Biochemist: The target is an archaeal death-on-curing family toxin, from a type II toxin-antitoxin system.

Target: MWEKISVKDILSINQQFDRGSVVNKGSLEYALKQANQTKSWLKACALLVRAVLIDHVFEEGNKRTAAGIMVAFFEQQQLTYDPELVAKTITDILMKNITSITQIERRITHAIIR

Starting nanobody: EVQLVESGGGVVQPGGSLRLSCAASGFTDGVIGMYWYRQAAGIERELIASILVSGRIRYADSVKGRFTISRDNSENTMYLQMNSLRAEDTGLYYCVKQLFFDRDDFRLRQVWGQGTLVTVSS

The predicted pose of the binder on its target:
Amino acid sequence: MWEKISVKDILSINQQFDRGSVVNKGSLEYALKQANQTKSWLKACALLVRAVLIDHVFEEGNKRTAAGIMVAFFEQQQLTYDPELVAKTITDILMKNITSITQIERRITHAIIR
Amino acid sequence: EVQLVESGGGVVQPGGSLRLSCAASGFTDGVIGMYWYRQAAGIERELIASILVSGRIRYADSVKGRFTISRDNSENTMYLQMNSLRAEDTGLYYCVKQLFFDRDDFRLRQVWGQGTLVTVSS
């Protein structure tokens, strides 16, 4: 079980790097709705990461925002992670245009240490 | 390369206060998390305060209500205000940040300062 995440939380993460300017509201709202309906934190994380990276939710800072989403979920789950692997996960998803939630979930877990 | 430099440590009497600062030098594309750790002699490092990526702040129970973590949005500086200091707060205090580097290759790294010594003694 994981604590639900709001639009405000996602905007706050982007605001660490840019202005929180959303250019694809539909994709963000849909991904948040799906994320908040699942009991799987990993699936929720993957849905939000995919939306931000593949659907280009923000005007700027989508890669850093997606990394921030991963870190936020890891911190909530009290998981240790490798920051370099977090960055690699984001790059791989984007460069290889990975849209399968199951594949994104698996790649996210590769950044977790023990 | 990015370096974190702590300052503000020193010797203080029990019940006193100190304010630690952590300044970053070098180029970064943003910060994802900011932390203070402390290490007493012969003991593992203890995470005592965090500003999480969401902006949420967390403290270890041992310092809650006495220490306050903050940041200066305009200056890339993090602070730890330490009040009501006790002998058990003595130790080496480290600032730690997770930093983005490089707009082209997209990297995320954890960077540690060298530490600043806090001694609480009567």
């Amino acid at each position: 079980m994981w604590e639900k995440i709001s639009v405000k939380d996602i905007l706050s993460i982007n605001q660490q790097f840019d202005r929180g300017s959303v250019v694809n509201k539909g994709s963000l709202e849909y991904a948040l709705k799906q994320a908040n309906q699942t009991k799987s934190w990993l699936k929720a994380c993957a849905l939000l990461v995919r939306a931000v990276l593949i659907d280009h939710v923000f005007e700027e800072g989508n890669k850093r925002t997606a990394a921030g989403i991963m870190v936020a979920f890891f911190e909530q789950q009290q998981l240790t992670y490798d920051p370099e692997l977090v960055a690699k996960t984001i790059t791989d998803i984007l460069m290889k245009n990975i849209t399968s939630i199951t594949q994104i979930e698996r790649r996210i877990t590769h950044a977790i240490i023990r | 390369e990015v370096q974190l430099v702590e300052s503000g440590g020193g010797v203080v009497q029990p019940g006193g206060s100190l304010r630690l600062s952590c300044a970053a030098s070098g180029f970064t594309d943003g910060v994802i998390g900011m932390y203070w750790y402390r290490q007493a002699a012969g003991i593992e490092r203890e995470l005592i305060a965090s500003i999480l990526v969401s902006g949420r702040i967390r403290y270890a129970d041992s310092v809650k209500g006495r220490f306050t973590i903050s940041r200066d949005n305009s200056e890339n500086t993090m602070y730890l205000q330490m009040n009501s200091l006790r002998a058990e707060d003595t130790g080496l205090y480290y600032c730690v940040k997770q930093l983005f580097f490089d707009r082209d290759d997209f990297r995320l790294r954890q960077v540690w300062g060298q530490g600043t010594l806090v001694t609480v003694s009567s």

Where is the site?

Structural biologist: On a mostly helical surface, with hydrophobic residues such as F17, V71 and I90 among charged ones such as R64 and E75. Every structure and outcome here is computed; no binder has been made or tested. Numbering is sequential along each chain. Replacements are always in the binder, and the residues it touches are the target's.

Biochemist: Binder I32 touches V71, V53 sits against I13, G68 and A72, and R107 grazes A87. Does I32F+V53W+R107M strengthen the hold?

Structural biologist: No, predicted binding gets much weaker, with no reliable pose. The new rings may crowd the helices, but no replacement is isolated.

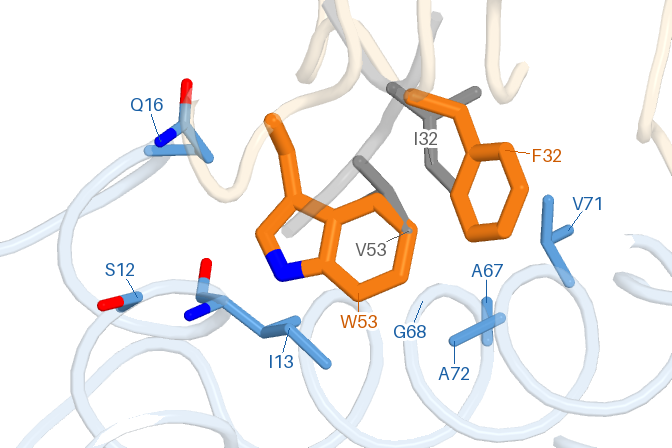
I32F and V53W laid onto the parent's pose near target I13, G68 and V71, with old side chains gray, new ones orange and target residues blue. These views use one predicted model apiece and draw its polar contacts as dashes; some don't hold up in repeat predictions, and the text doesn't count them.

Biochemist: Binder R103 has no steady contact. Does R103W help or hurt?

Structural biologist: It hurts badly in the prediction, leaving the placement uncertain. The contacts don't explain why.

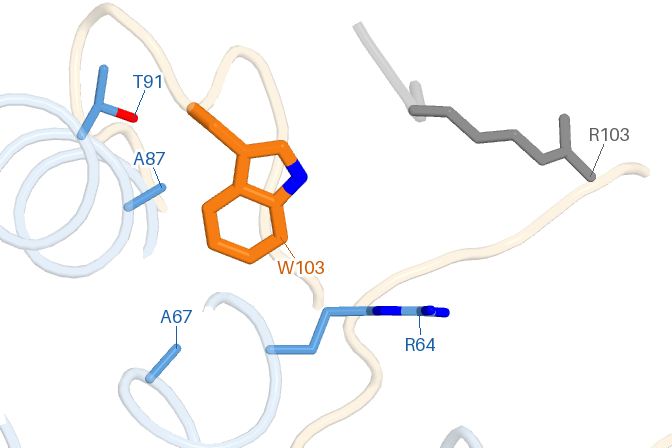
R103W laid onto the parent's pose near target R64 and A87.

Biochemist: Binder F106, in CDR3, lies against K63, R64, A87 and I90. Does F106I bind less well than the parent?

Structural biologist: Yes, far less well, as modelled. Isoleucine keeps those neighbours, but hydrogen bonds to R64 and Q16 vanish elsewhere. It probably fills the space less fully.

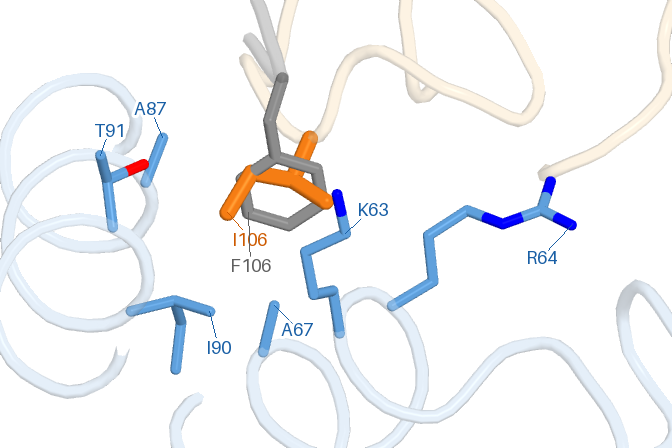
F106I among target K63, R64, A87 and I90.

Biochemist: Binder I32, in CDR1, rests on V71. Is I32L predicted to be an improvement?

Structural biologist: Yes, an improvement, and this mutant becomes the parent. Leucine reaches G68 as well as V71, and binder L108 gains a backbone hydrogen bond with E84. Branching farther from the backbone may let leucine fill the room beside that glycine.

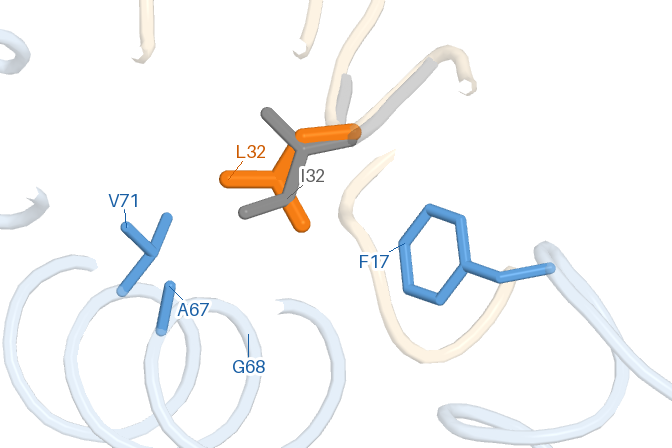
I32L beside target G68 and V71.

Biochemist: In this parent, F106 also touches A67. Does F106I improve or worsen binding here?

Structural biologist: It greatly worsens predicted binding again. Isoleucine misses A67, and binder D102 loses its salt bridge to K63. New polar contacts elsewhere apparently cannot compensate.

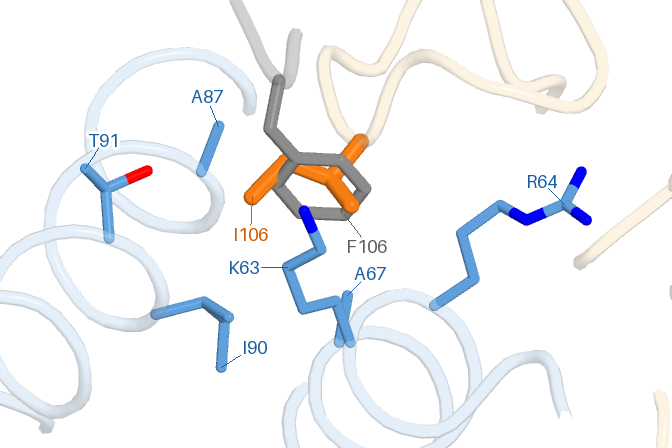
F106I among target K63, R64, A67 and I90.

Biochemist: Binder V31 brushes Q16 and F17, R56 pairs with E3, and L108 contacts P83, E84 and V86. With V31Y+R56H+L108V, is the hold any different?

Structural biologist: Yes, it is expected to loosen sharply, and no dependable pose emerges. Shortening the side chains at 56 and 108 could contribute.

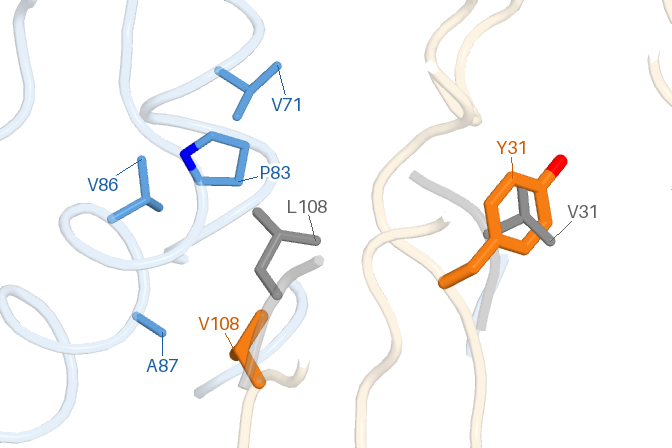
L108V and V31Y, with target P83 and V86.

Biochemist: Binder R107 forms a salt bridge with E84. Does R107T strengthen binding?

Structural biologist: No, predicted binding stays roughly where it was, and the parent is kept. Threonine only skims A87, while binder V53 picks up V71. The bridge seems dispensable, as exposed ones often are.

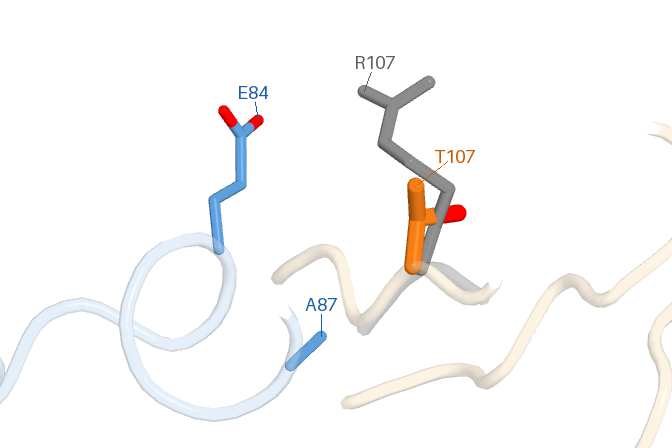
R107T near target E84 and A87.

Biochemist: Binder R58 hydrogen-bonds to the backbone of target E75, F100 covers F17, R64 and A67, and F106 sits between R64 and I90. Does R58T+F100M+F106W help or hurt?

Structural biologist: It hurts severely, by prediction, with no trustworthy pose. Reshaping both phenylalanines may spoil their joint packing around R64.

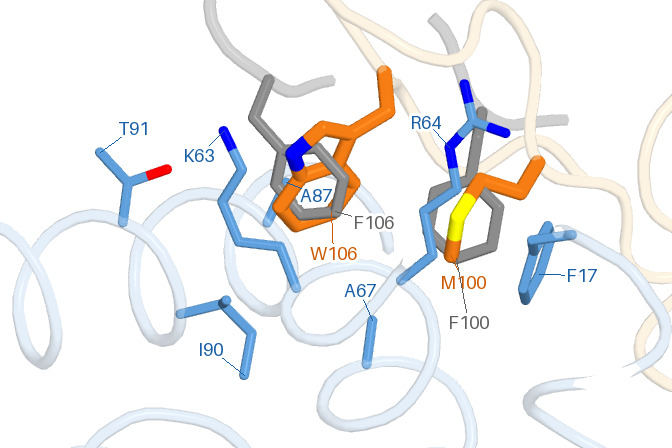
F106W and F100M near target F17, R64 and I90.

Biochemist: F106P removes that ring between R64 and I90. Does it bind less well?

Structural biologist: Yes, far less well in the model, which cannot place it reliably. Proline lacks the aromatic surface and may also distort the loop.

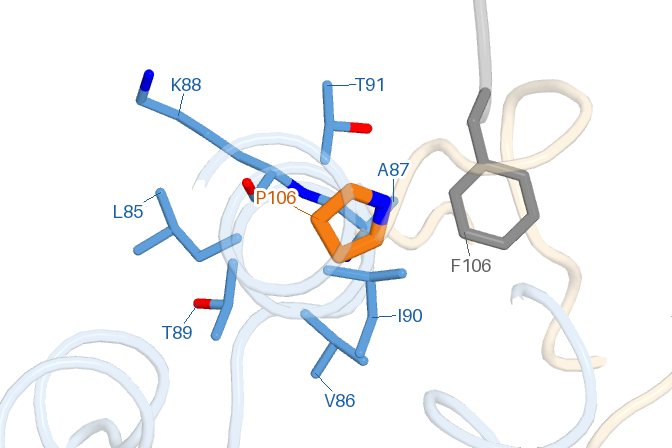
F106P laid onto the parent's pose near target A87 and I90.

Biochemist: Binder G30 grazes F17, L52 leans on E75, and F106 fills its usual spot. Is G30V+L52Y+F106G predicted to be an improvement?

Structural biologist: No, a large step backward, without a settled pose. Losing the ring is a plausible cause, though the other replacements may contribute.

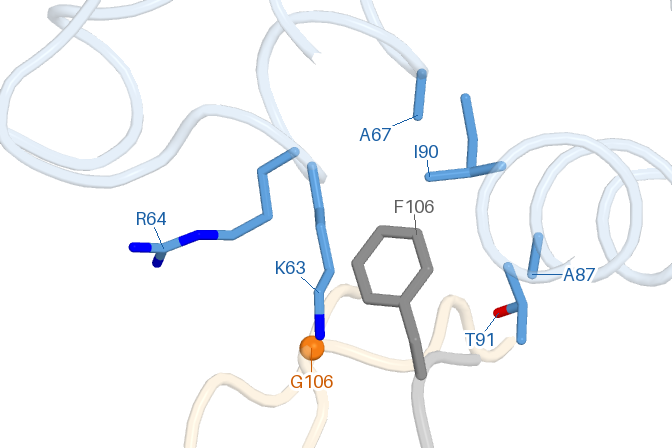
F106G among target K63, R64, A87 and I90.

Biochemist: G30L+R58Y+L108Y changes residues touching F17, E75 and the P83 region, respectively. Does it improve or worsen binding?

Structural biologist: It worsens computed binding considerably. The binder shifts: L30 meets F17, R64 and A67, but Y58 has no steady partner and Y108 keeps only P83. The new packing may come at the expense of the original fit.

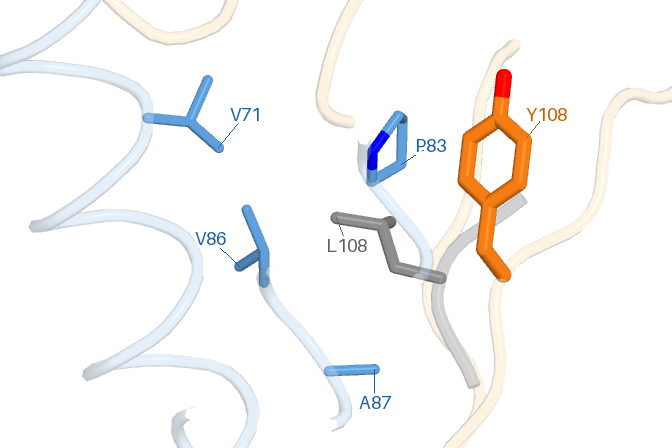
L108Y near target P83 and V86.

Biochemist: Binder V53, in CDR2, nestles against I13, G68 and A72. If we swap in V53A, does the hold change?

Structural biologist: Yes, it is predicted to weaken. Alanine touches I13 and Q16 but misses G68 and A72, probably leaving a gap.

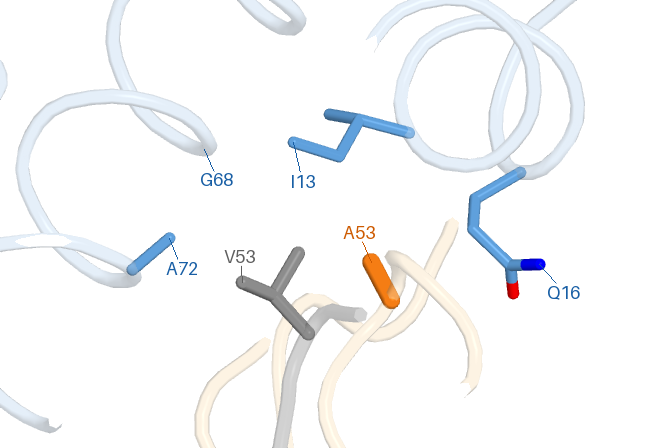
V53A among target I13, Q16, G68 and A72.

Biochemist: Binder F106 spans R64 and I90, R107 pairs with E84, and Q110 skims P83. Does F106V+R107K+Q110V strengthen binding?

Structural biologist: No, modelled binding gets much weaker, and the pose is unresolved. Valine may be too small at 106, though its effect isn't separated.

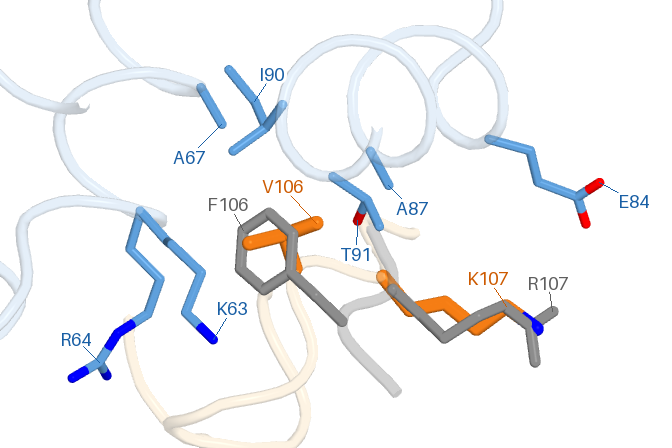
F106V and R107K near target R64, E84 and I90.

Biochemist: Binder L32 contacts G68 and V71, M34 has no steady partner, and Q110 brushes P83. Does L32I+M34E+Q110L help or hurt?

Structural biologist: It hurts greatly in the prediction, with no convincing pose. Besides undoing the leucine gain, it puts a charge where side chains usually face the nanobody's core, which might disturb the fold.

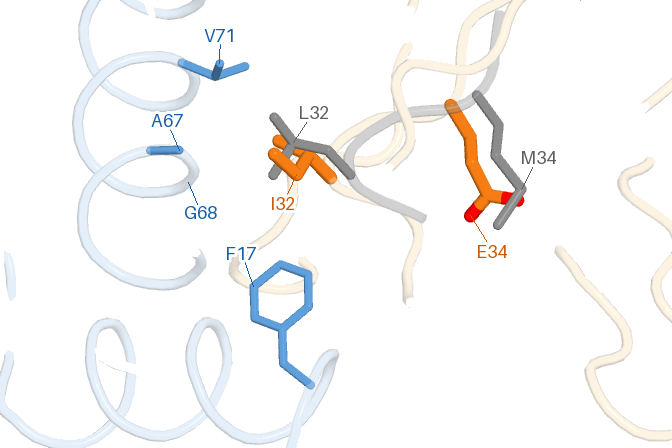
L32I and M34E, with target G68 and V71.

Biochemist: Next to L32 and its G68 and V71 contacts, binder G33 has no steady partner, while D102 pairs with K63. Does L32I+G33V+D102S bind less well?

Structural biologist: Yes, less well, as computed. The pose shifts, I32 keeps both neighbours, V33 meets E75, and S102 merely grazes R64. The reversion or the lost salt bridge could be responsible.

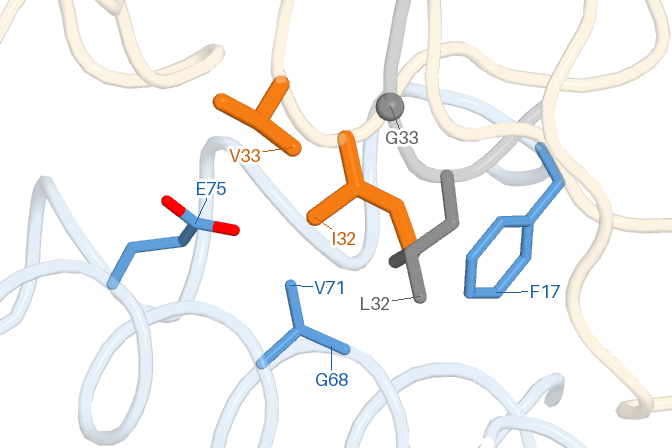
L32I and G33V near target G68, V71 and E75.

Biochemist: Binder F100 lies against F17, R64 and A67. Does F100M alone improve or worsen binding?

Structural biologist: It worsens predicted binding. Methionine keeps F17 and R64 but misses A67, and the binder's links to E84 disappear. A flat ring probably suits this surface better than a flexible chain.

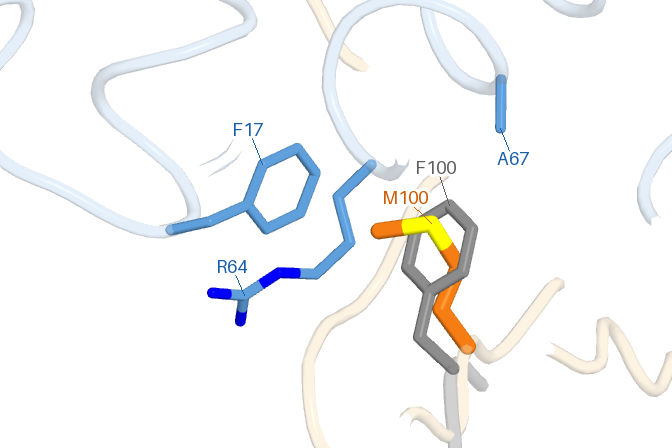
F100M beside target F17, R64 and A67.

Biochemist: Binder Q98 touches and hydrogen-bonds to Y81, while G33 and D105 lack steady contacts. With G33V+Q98L+D105S, is the hold any different?

Structural biologist: Yes, it is predicted to hold better, and becomes the parent. L98 lies against V71, Y81 and P83, V33 meets E75, and S105 stays free. Binder D29 gains a salt bridge to R64, though D102 loses its bridge to K63. Fuller hydrophobic coverage may explain the gain, but no single replacement can take the credit.

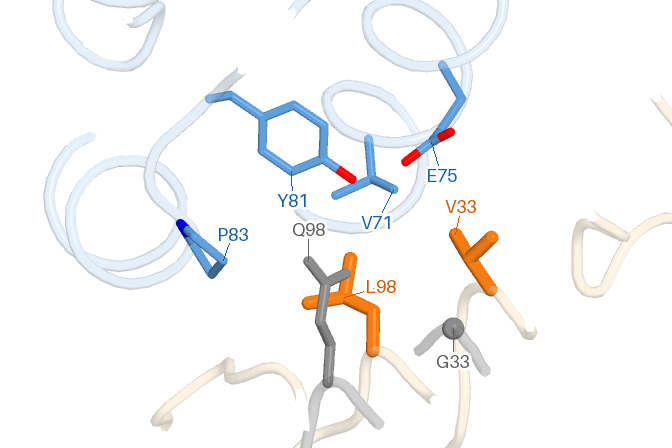
Q98L and G33V near target V71, E75, Y81 and P83.

Biochemist: Now binder V53 touches I13 and Q16, R56 bridges to E3 and D9 and bonds to K4's backbone, and R58 rests on Q78. Does V53L+R56K+R58K strengthen binding?

Structural biologist: No, predicted binding gets weaker. L53 keeps both neighbours and K58 bonds to the backbone of E75 and Q76, but K56 retains only E3. Lysine may be unable to engage several partners as arginine's broad tip does.

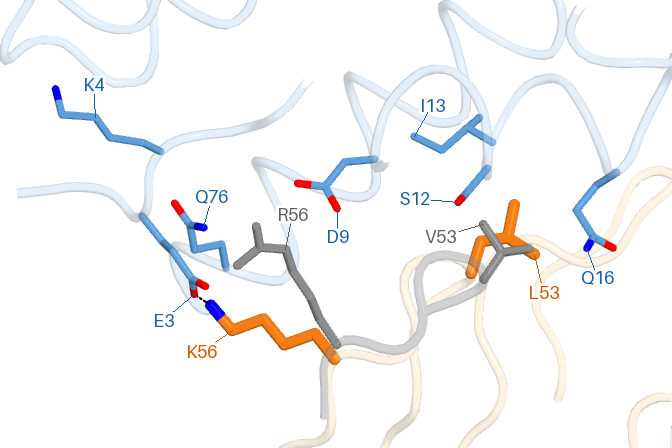
R56K and V53L near target E3, K4, D9, I13 and Q16.

Biochemist: Which design is best overall?

Structural biologist: The one carrying I32L+G33V+Q98L+D105S. It is predicted to bind far better than the start, with a confidently modelled interface.

Final design: EVQLVESGGGVVQPGGSLRLSCAASGFTDGVLVMYWYRQAAGIERELIASILVSGRIRYADSVKGRFTISRDNSENTMYLQMNSLRAEDTGLYYCVKLLFFDRDSFRLRQVWGQGTLVTVSS

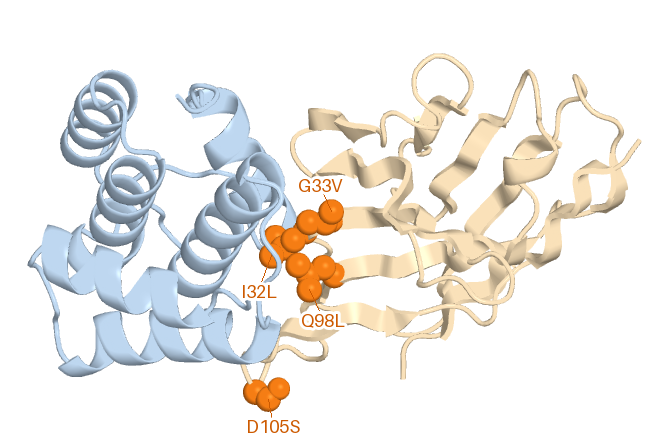
The final complex, with the target pale blue, the binder pale orange and side chains that differ from the start as orange spheres.

Biochemist: So what does this target want from a binder?

Structural biologist: The predictions favor phenylalanine at binder 106, against K63, R64, A87 and I90, and at 100, against F17 and R64. Around them they favor moderately sized aliphatic side chains: L32 over G68 and V71, V53 on I13, and, as part of a combination, L98 by Y81 with V33 by E75. Keeping L108 on P83 and V86, and R56 by the acidic E3 and D9, also looks useful, though that evidence comes from combined replacements. The salt bridge from binder 107 appears optional.

They disfavor replacing F106, since every mutant that does so fares far worse, and also methionine at 100, alanine at 53 and tryptophan at 103. No mutant introducing a new aromatic side chain is predicted to help, so close fit seems to matter more than bulk.